The binder covers an arginine-rich patch of its target, peptidase inhibitor I78, running from a helix with an exposed leucine, across strand residues, to a long loop. It is a helical minibinder of 84 residues and meets this surface with its first two helices.

Target sequence: MMHRSLTVLLLAIGVSACATMQPPPEPAGPCAVTEPVKMRWAGAKFKLRDRDAVRHDAQARIARVLRPGDPATMDFRPERLNIMVDDFGQITDLTCG

Starting binder sequence: DKEFKFYKFKREFLKFAFEKYPEKYHPAVEDFLNDLEEIIVENNEEPSVALMISVLREKYPELYKVLEGDMKKFEKLFIKYMLQ

Folding the sequences together gives this model.
Amino acid sequence: MMHRSLTVLLLAIGVSACATMQPPPEPAGPCAVTEPVKMRWAGAKFKLRDRDAVRHDAQARIARVLRPGDPATMDFRPERLNIMVDDFGQITDLTCG
Amino acid sequence: DKEFKFYKFKREFLKFAFEKYPEKYHPAVEDFLNDLEEIIVENNEEPSVALMISVLREKYPELYKVLEGDMKKFEKLFIKYMLQ
Repeated sequence: MMHRSLTVLLLAIGVSACATMQPPPEPAGPCAVTEPVKMRWAGAKFKLRDRDAVRHDAQARIARVLRPGDPATMDFRPERLNIMVDDFGQITDLTCG
Repeated sequence: DKEFKFYKFKREFLKFAFEKYPEKYHPAVEDFLNDLEEIIVENNEEPSVALMISVLREKYPELYKVLEGDMKKFEKLFIKYMLQ
């Protein structure tokens, strides 16, 4: 009676994957608001903690959030994403400049 | 809360700065306020007048020279909206 040597060889698979996920490189620009980016964010509730996620999706080096009536420069900056947010906290537009 | 307080502070800062200073400085004012917002709101650092002045002086030294004659005004805005 010798067949209870059921050796369950558990392979320690893939725990290395959690060790070092490199952060993605910062986008260099130029800012681009593609259709997938619009579809992901249009109408979404915006929290300031989302600024970097929206910025990265649009490949922008910088982003500013603009609400109705905010003072804002009229310059054009090709690396800048403009995140337009309404009084209800929803993204109404994403533009480059 | 802190995000809304900062929004009101930023809006008043911009209104005063856009009225008082030449347009060529306005982009730097926006960049400064955006950096400060990231530090205080997104990174949840404790707001203080000293923090505001240090960020301005260290990252925007030319803007600091332009604004320093009105620094008491900007400090009062920060106290009013961020610390009260």

Every structure and every effect on binding described here is computed, not measured. Each variant is made from the working design, the best so far, and compared with it.

## Binder position 26

What does H26->Y do to a helix 2 histidine that only grazes target T73? The variant ranks far worse, and the prediction cannot place it reliably on the target. The larger ring may not fit, but so faint an original contact does little to explain the loss.

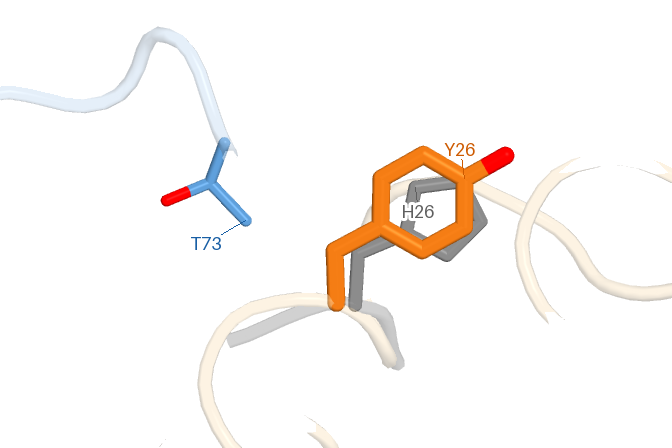
H26->Y laid onto the earlier pose near target T73, with the old side chain gray, the new one orange and target residues blue. Only one of the repeated predictions is pictured each time, with dashes for its possible hydrogen bonds; the text goes by what most predictions agree on, which may be fewer bonds.

## Binder position 42

Binder E42, on helix 2, rests against target L48 and R51, forms a salt bridge with R51 and lies near the like charge of target D52. How does E42->W fare? Computed binding goes down, and no dependable pose emerges. Tryptophan may be too bulky for this spot.

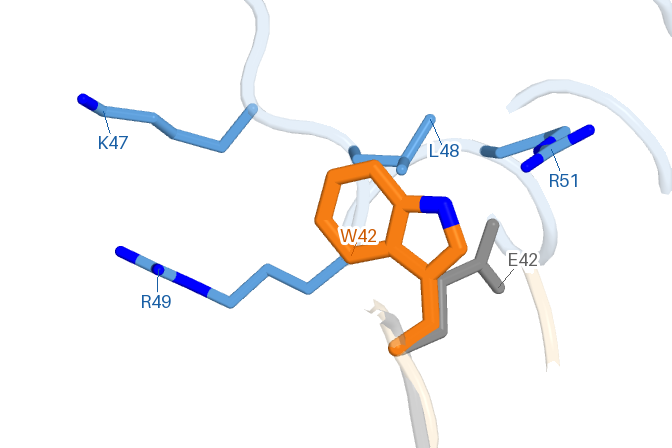
E42->W laid onto the earlier pose, with target K47, L48, R49 and R51.

## Binder position 31

Binder D31, also on helix 2, forms a salt bridge with target R77. What happens when D31->E lengthens the acid by one carbon? The variant comes out far behind in the prediction, its placement uncertain. Since the charge is unchanged, the reach of the side chain probably matters.

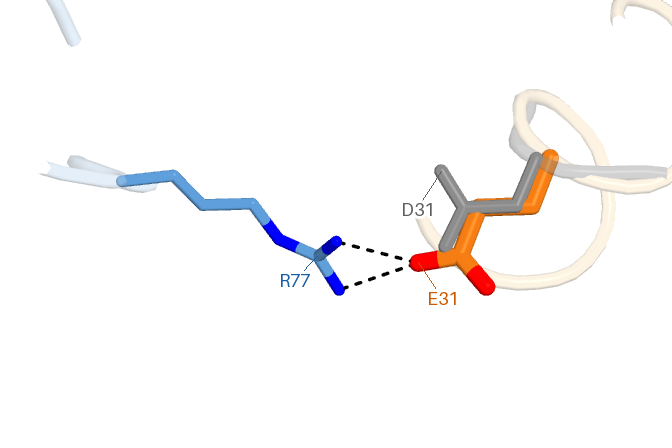
D31->E beside target R77.

## Binder positions 42 and 49

What follows from E42->L + V49->P? Binder E42 touches target L48 and pairs with R51 close to D52, while binder V49, on helix 3, has no lasting target contact. The variant ranks better, and both changes enter the working design.

Binder L42 lies against target L48, and P49 still makes no regular contact. The salt bridge from position 42 is gone, as is the one between binder E3 and target R67. A leucine-to-leucine contact, free of repulsion from target D52, plausibly outweighs these losses, though this variant alone cannot divide the credit.

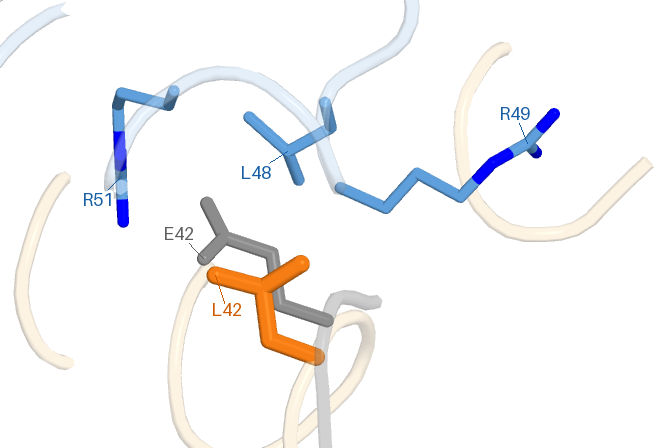
E42->L with target L48, R49 and R51.

## Binder positions 34 and 42

On helix 2, binder N34 hydrogen-bonds to the backbone of target A63, and binder L42 leans on target L48. Where does N34->M + L42->Y land? It falls far behind in the prediction and has no trustworthy pose. The lost hydrogen bond, the added aromatic bulk or both could be responsible.

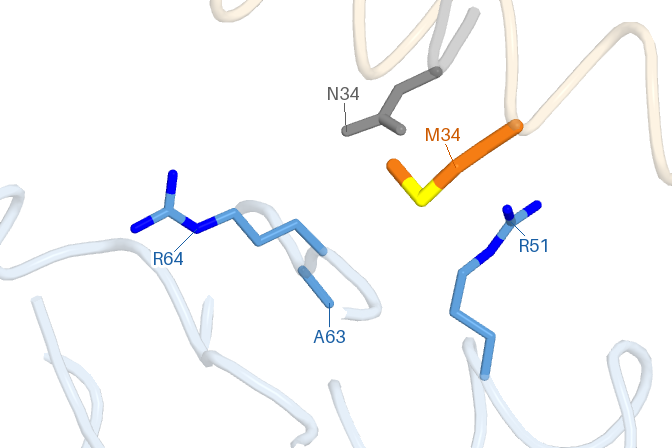
N34->M with target R51, A63 and R64.

## Binder position 31

What if D31->Q puts a neutral amide in place of the acid paired with target R77? The change is predicted to weaken binding, and the binder's position becomes unclear. Glutamine can form hydrogen bonds, but it is longer and uncharged, which likely makes it a poorer partner for the arginine.

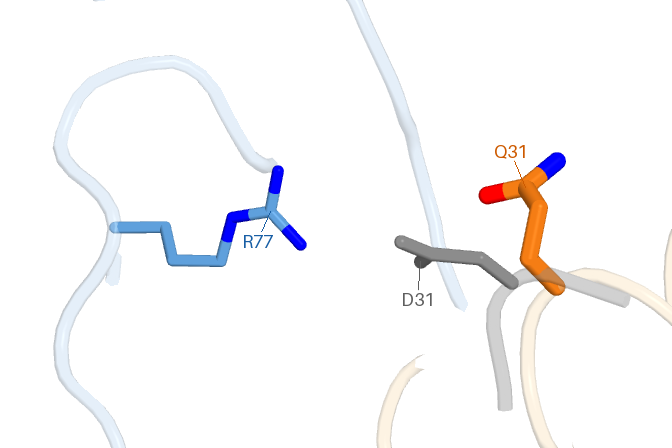
D31->Q beside target R77.

## Binder positions 30 and 38

Binder E30 forms salt bridges with target R64 and R80, and near target D75 it touches T73, hydrogen-bonding to its side chain and backbone. Further along helix 2, binder E38 faces the like charge of target D52. How does E30->D + E38->K compare? It ranks worse, with no well-defined pose. A shorter acid may miss some of E30's partners, but the lysine's effect cannot be separated out.

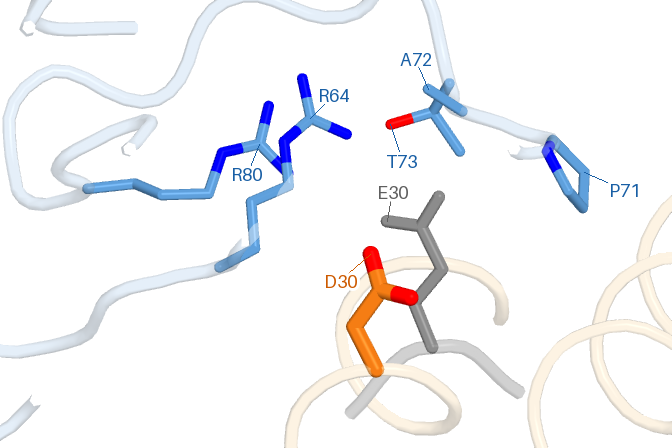
E30->D among target R64, P71, A72, T73 and R80.

## Binder positions 42 and 74

What comes of L42->E + F74->Y, given that binder L42 touches target L48 and binder F74, on helix 5, has no consistent target contact? Computed binding drops. Binder E42 keeps the L48 contact and regains the salt bridge to target R51, but again sits near target D52. That repulsion may cancel the benefit, although Y74, still off the interface, could contribute indirectly.

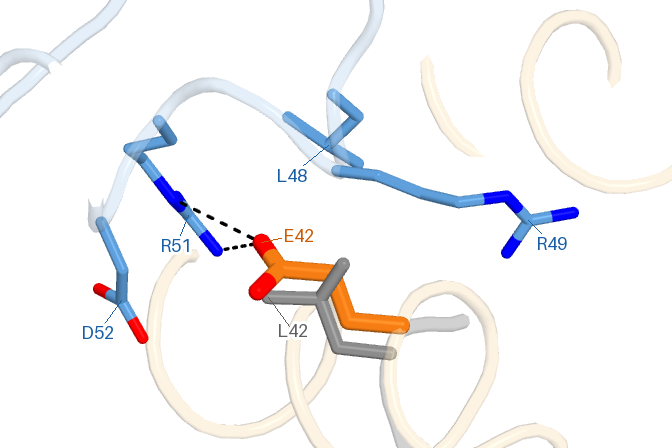
L42->E with target L48, R49, R51 and D52.

## Binder position 3

Binder E3, early in helix 1, lies against target L48 and hydrogen-bonds to its backbone. What does E3->V do? The variant ranks far worse and cannot be placed with confidence. Valine is short and its side chain cannot hydrogen-bond, so it may leave this end of the helix untethered.

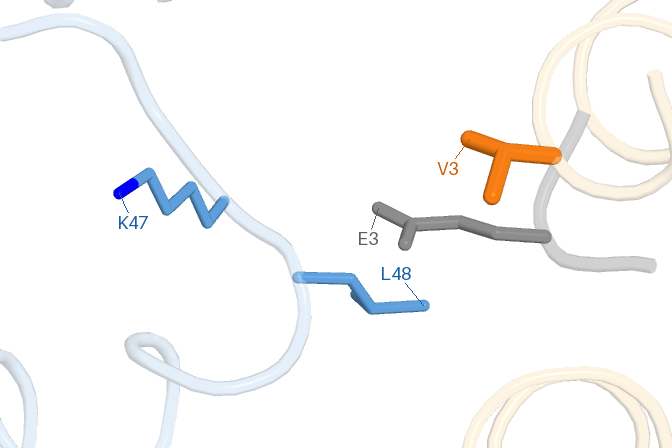
E3->V with target K47 and L48.

## Binder position 42

How does L42->E behave alone, replacing the leucine that meets target L48? It comes out behind in the prediction, this time without a reliable pose. Because binder P49 stays in place, the comparison isolates leucine's advantage over glutamate. A nonpolar side chain probably suits a spot flanked by the target's leucine and aspartate.

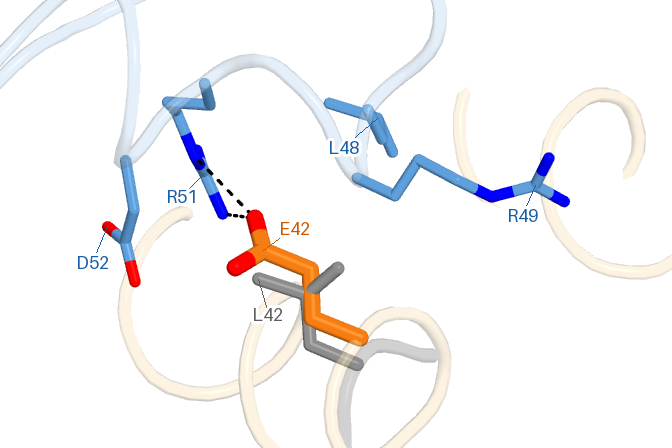
L42->E near target L48, R49, R51 and D52.

## Binder position 18

The ring of binder F18, on helix 1, covers P71 and A72 in the target's loop. What is the effect of F18->N? It is predicted to weaken binding.

Binder N18 merely brushes target T73. Binder L14 leaves target P71, binder P27 moves from target T73 to R77, and binder E3 loses its hydrogen bond. Binder D31 gains a salt bridge to target R61, while binder K10 nears the like charge of target R51. Such scattered effects suggest that the ring helps seat the whole binder.

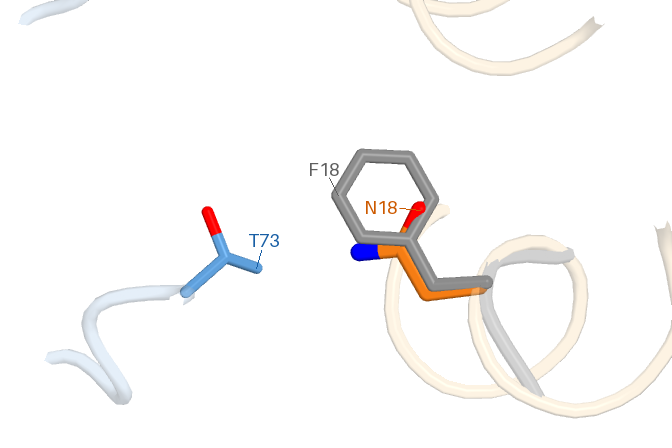
F18->N near target T73, with the old binder laid onto the new pose.

## Binder position 38

Binder E38 lies close to another acid, target D52. What does E38->Q bring? Computed binding goes up, and the change joins the working design. Binder Q38 makes only glancing contact with target R51 and D52, so the gain likely comes from removing repulsion while keeping a polar side chain of similar size.

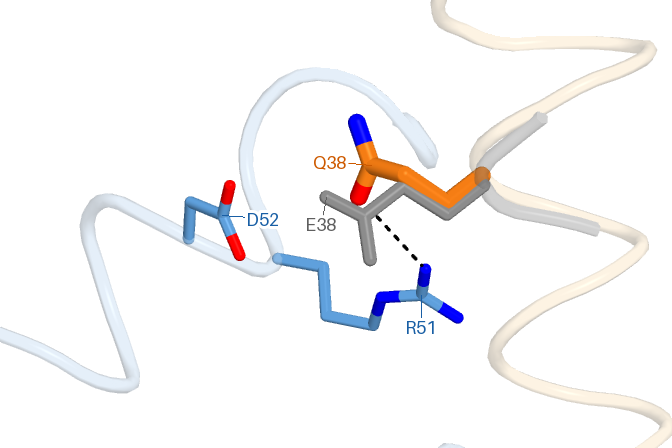
E38->Q with target R51 and D52.

## Binder position 30

What happens when E30->K reverses the charge of the residue that engages target R64, R80 and T73? The variant ranks far worse. The binder adopts a different pose, in which K30 has no stable target contact. Repulsion from the arginines, along with the lost hydrogen bonds, is the likely cause.

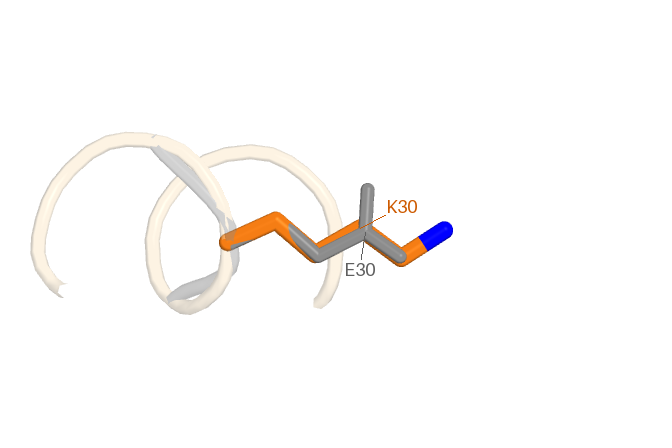
E30->K with the old binder laid onto the new pose and no target residue close enough to draw.

## Binder position 37

Binder E37, on helix 2, touches target L48 and forms a salt bridge with target R51. How does E37->R turn out? It comes out behind in the prediction.

Binder R37 pairs with target D52 but presses against the positive R51, and the pose shifts. Binder F4 reaches target L48, and binder K10 approaches target R51. Meanwhile binder P27 leaves target T73, and binder E30 and N34 lose their hydrogen bonds to the target backbone. The new salt bridge apparently does not repay this disruption.

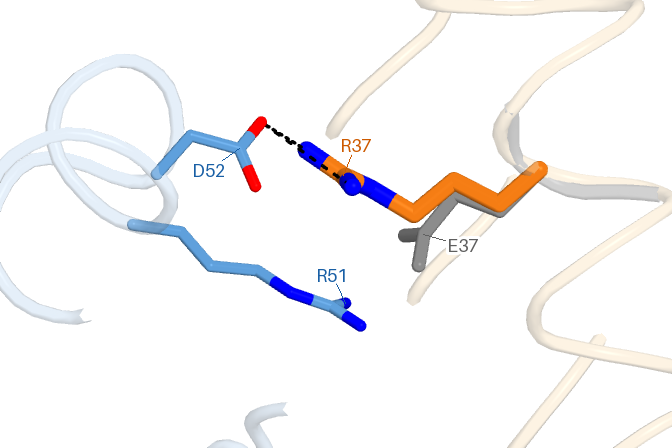
E37->R with target R51 and D52, the old binder laid onto the new pose.

## Binder position 34

Binder N34 hydrogen-bonds to the backbone of target A63 and, through its own backbone, to target R51. Where does N34->I leave the design? It ranks far better and becomes the working design.

Binder I34 keeps the backbone bond and nestles against target I62 and R64, while binder D31 now touches I62 too. Covering the target's isoleucine and the carbon stem of its arginine seems worth more than the lost hydrogen bond. Methionine was tried here only alongside another change, so that result does not rule out a nonpolar preference.

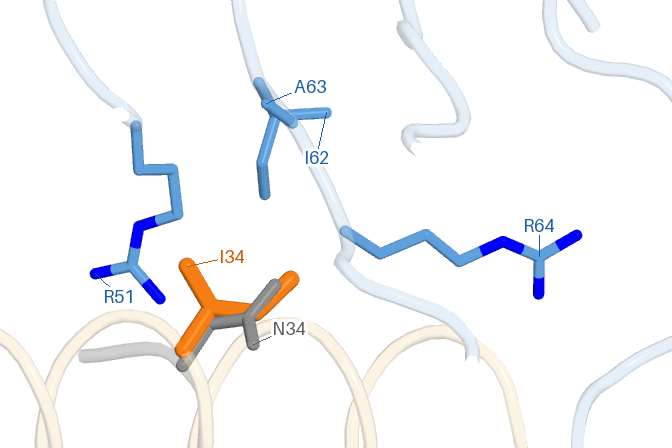
N34->I with target R51, I62, A63 and R64.

## Binder position 31

With binder D31 now touching target I62 as well as pairing with R77, what does D31->F do? Computed binding falls steeply. The ring contacts both target residues but cannot form a salt bridge. Together with the glutamate and glutamine results, this suggests a need for both negative charge and short reach.

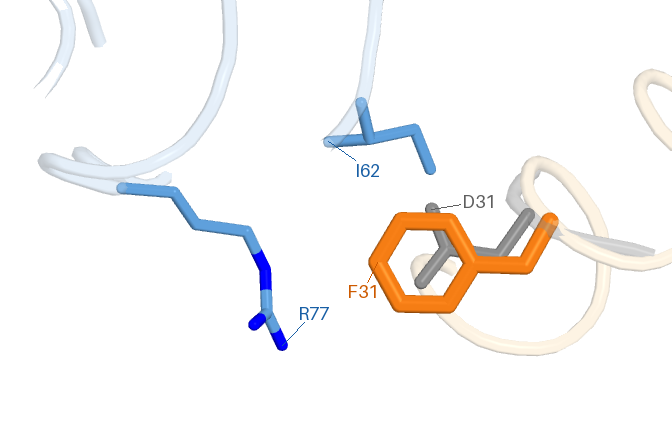
D31->F with target I62 and R77.

## Binder position 30

What does E30->D do by itself to the residue that links target R64, R80 and T73? The variant comes out far behind in the prediction.

Binder D30 keeps both salt bridges but loses its hold on target T73. Binder F18 and Y25 now meet that threonine, and binder P27 trades it for a backbone hydrogen bond to target R77. Binder I34 slips off target I62, and binder Q38 loses a hydrogen bond it had formed with target R51. Glutamate's length appears necessary to reach the arginines and the loop together.

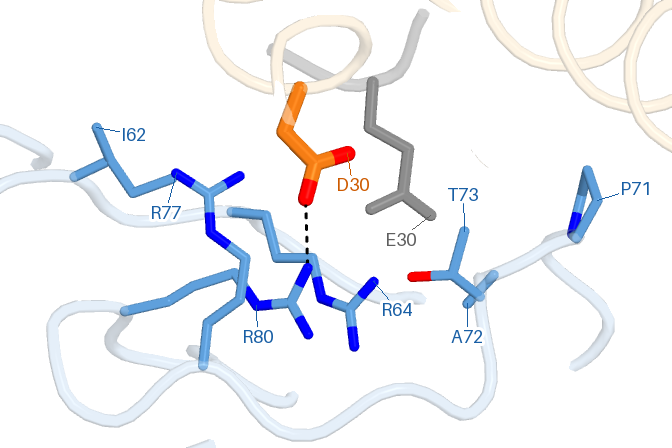
E30->D with target I62, R64, P71, A72, T73, R77 and R80.

## Binder positions 30 and 42

Binder E30 holds target R64, R80 and T73, and binder L42 now lies against target L48 and R49. How does E30->H + L42->I rank? Far worse than the working design. Binder H30 touches only target R64, binder I42 only target L48, and binder D31 loses target I62. The other changes at position 30 make histidine the likelier culprit, though isoleucine is not tested alone.

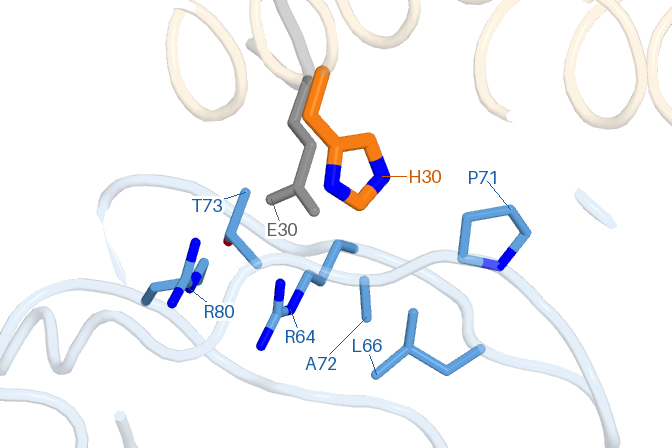
E30->H with target R64, L66, P71, A72, T73 and R80.

## Binder position 42

What does L42->Y do on its own, where leucine meets target L48 and R49? It is predicted to weaken binding greatly. Binder Y42 contacts target L48 and R51, while binder I34 loses target I62 and R64, and binder D31 also leaves I62. The ring may lever helix 2 away from the strand, which would fit the earlier tryptophan result.

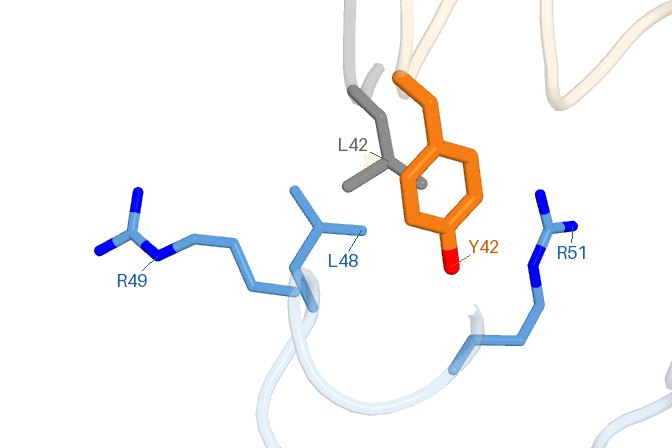
L42->Y with target L48, R49 and R51.

## What the target favors

The best design carries N34->I + E38->Q + E42->L + V49->P. It ranks far better than the start, and its interface is predicted with confidence.

Final binder sequence: DKEFKFYKFKREFLKFAFEKYPEKYHPAVEDFLIDLEQIIVLNNEEPSPALMISVLREKYPELYKVLEGDMKKFEKLFIKYMLQ

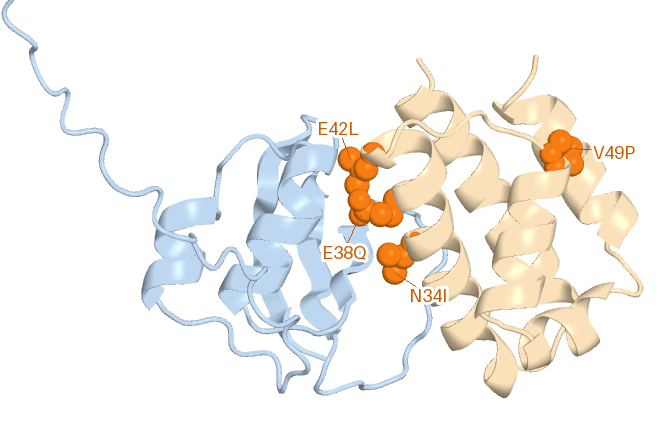
The final complex, with the target pale blue, the binder pale orange and side chains that differ from the start as orange spheres.

The predictions favor a helix 2 that offers precisely placed acids to the target's arginines: glutamate at 30 for target R64, R80 and T73, aspartate at 31 for target R77, and glutamate at 37 for target R51. Alongside them they favor medium-sized aliphatic side chains, with isoleucine at 34 against target I62 and R64 and leucine at 42 against target L48 and R49. At binder position 38, near target D52, neutral glutamine is preferred to glutamate.

On helix 1, they favor keeping binder E3 beside target L48 and binder F18 over target P71 and A72. Binder Y7, R11, L14, P27 and V41 also line the modelled interface but are untested, and binder P49 has no demonstrated benefit of its own.

The predictions argue against resizing or removing the binder's acids at 30 and 31, reversing the charge at 30 or 37, placing acids at 38 or 42, and putting large aromatic rings at 26 or 42.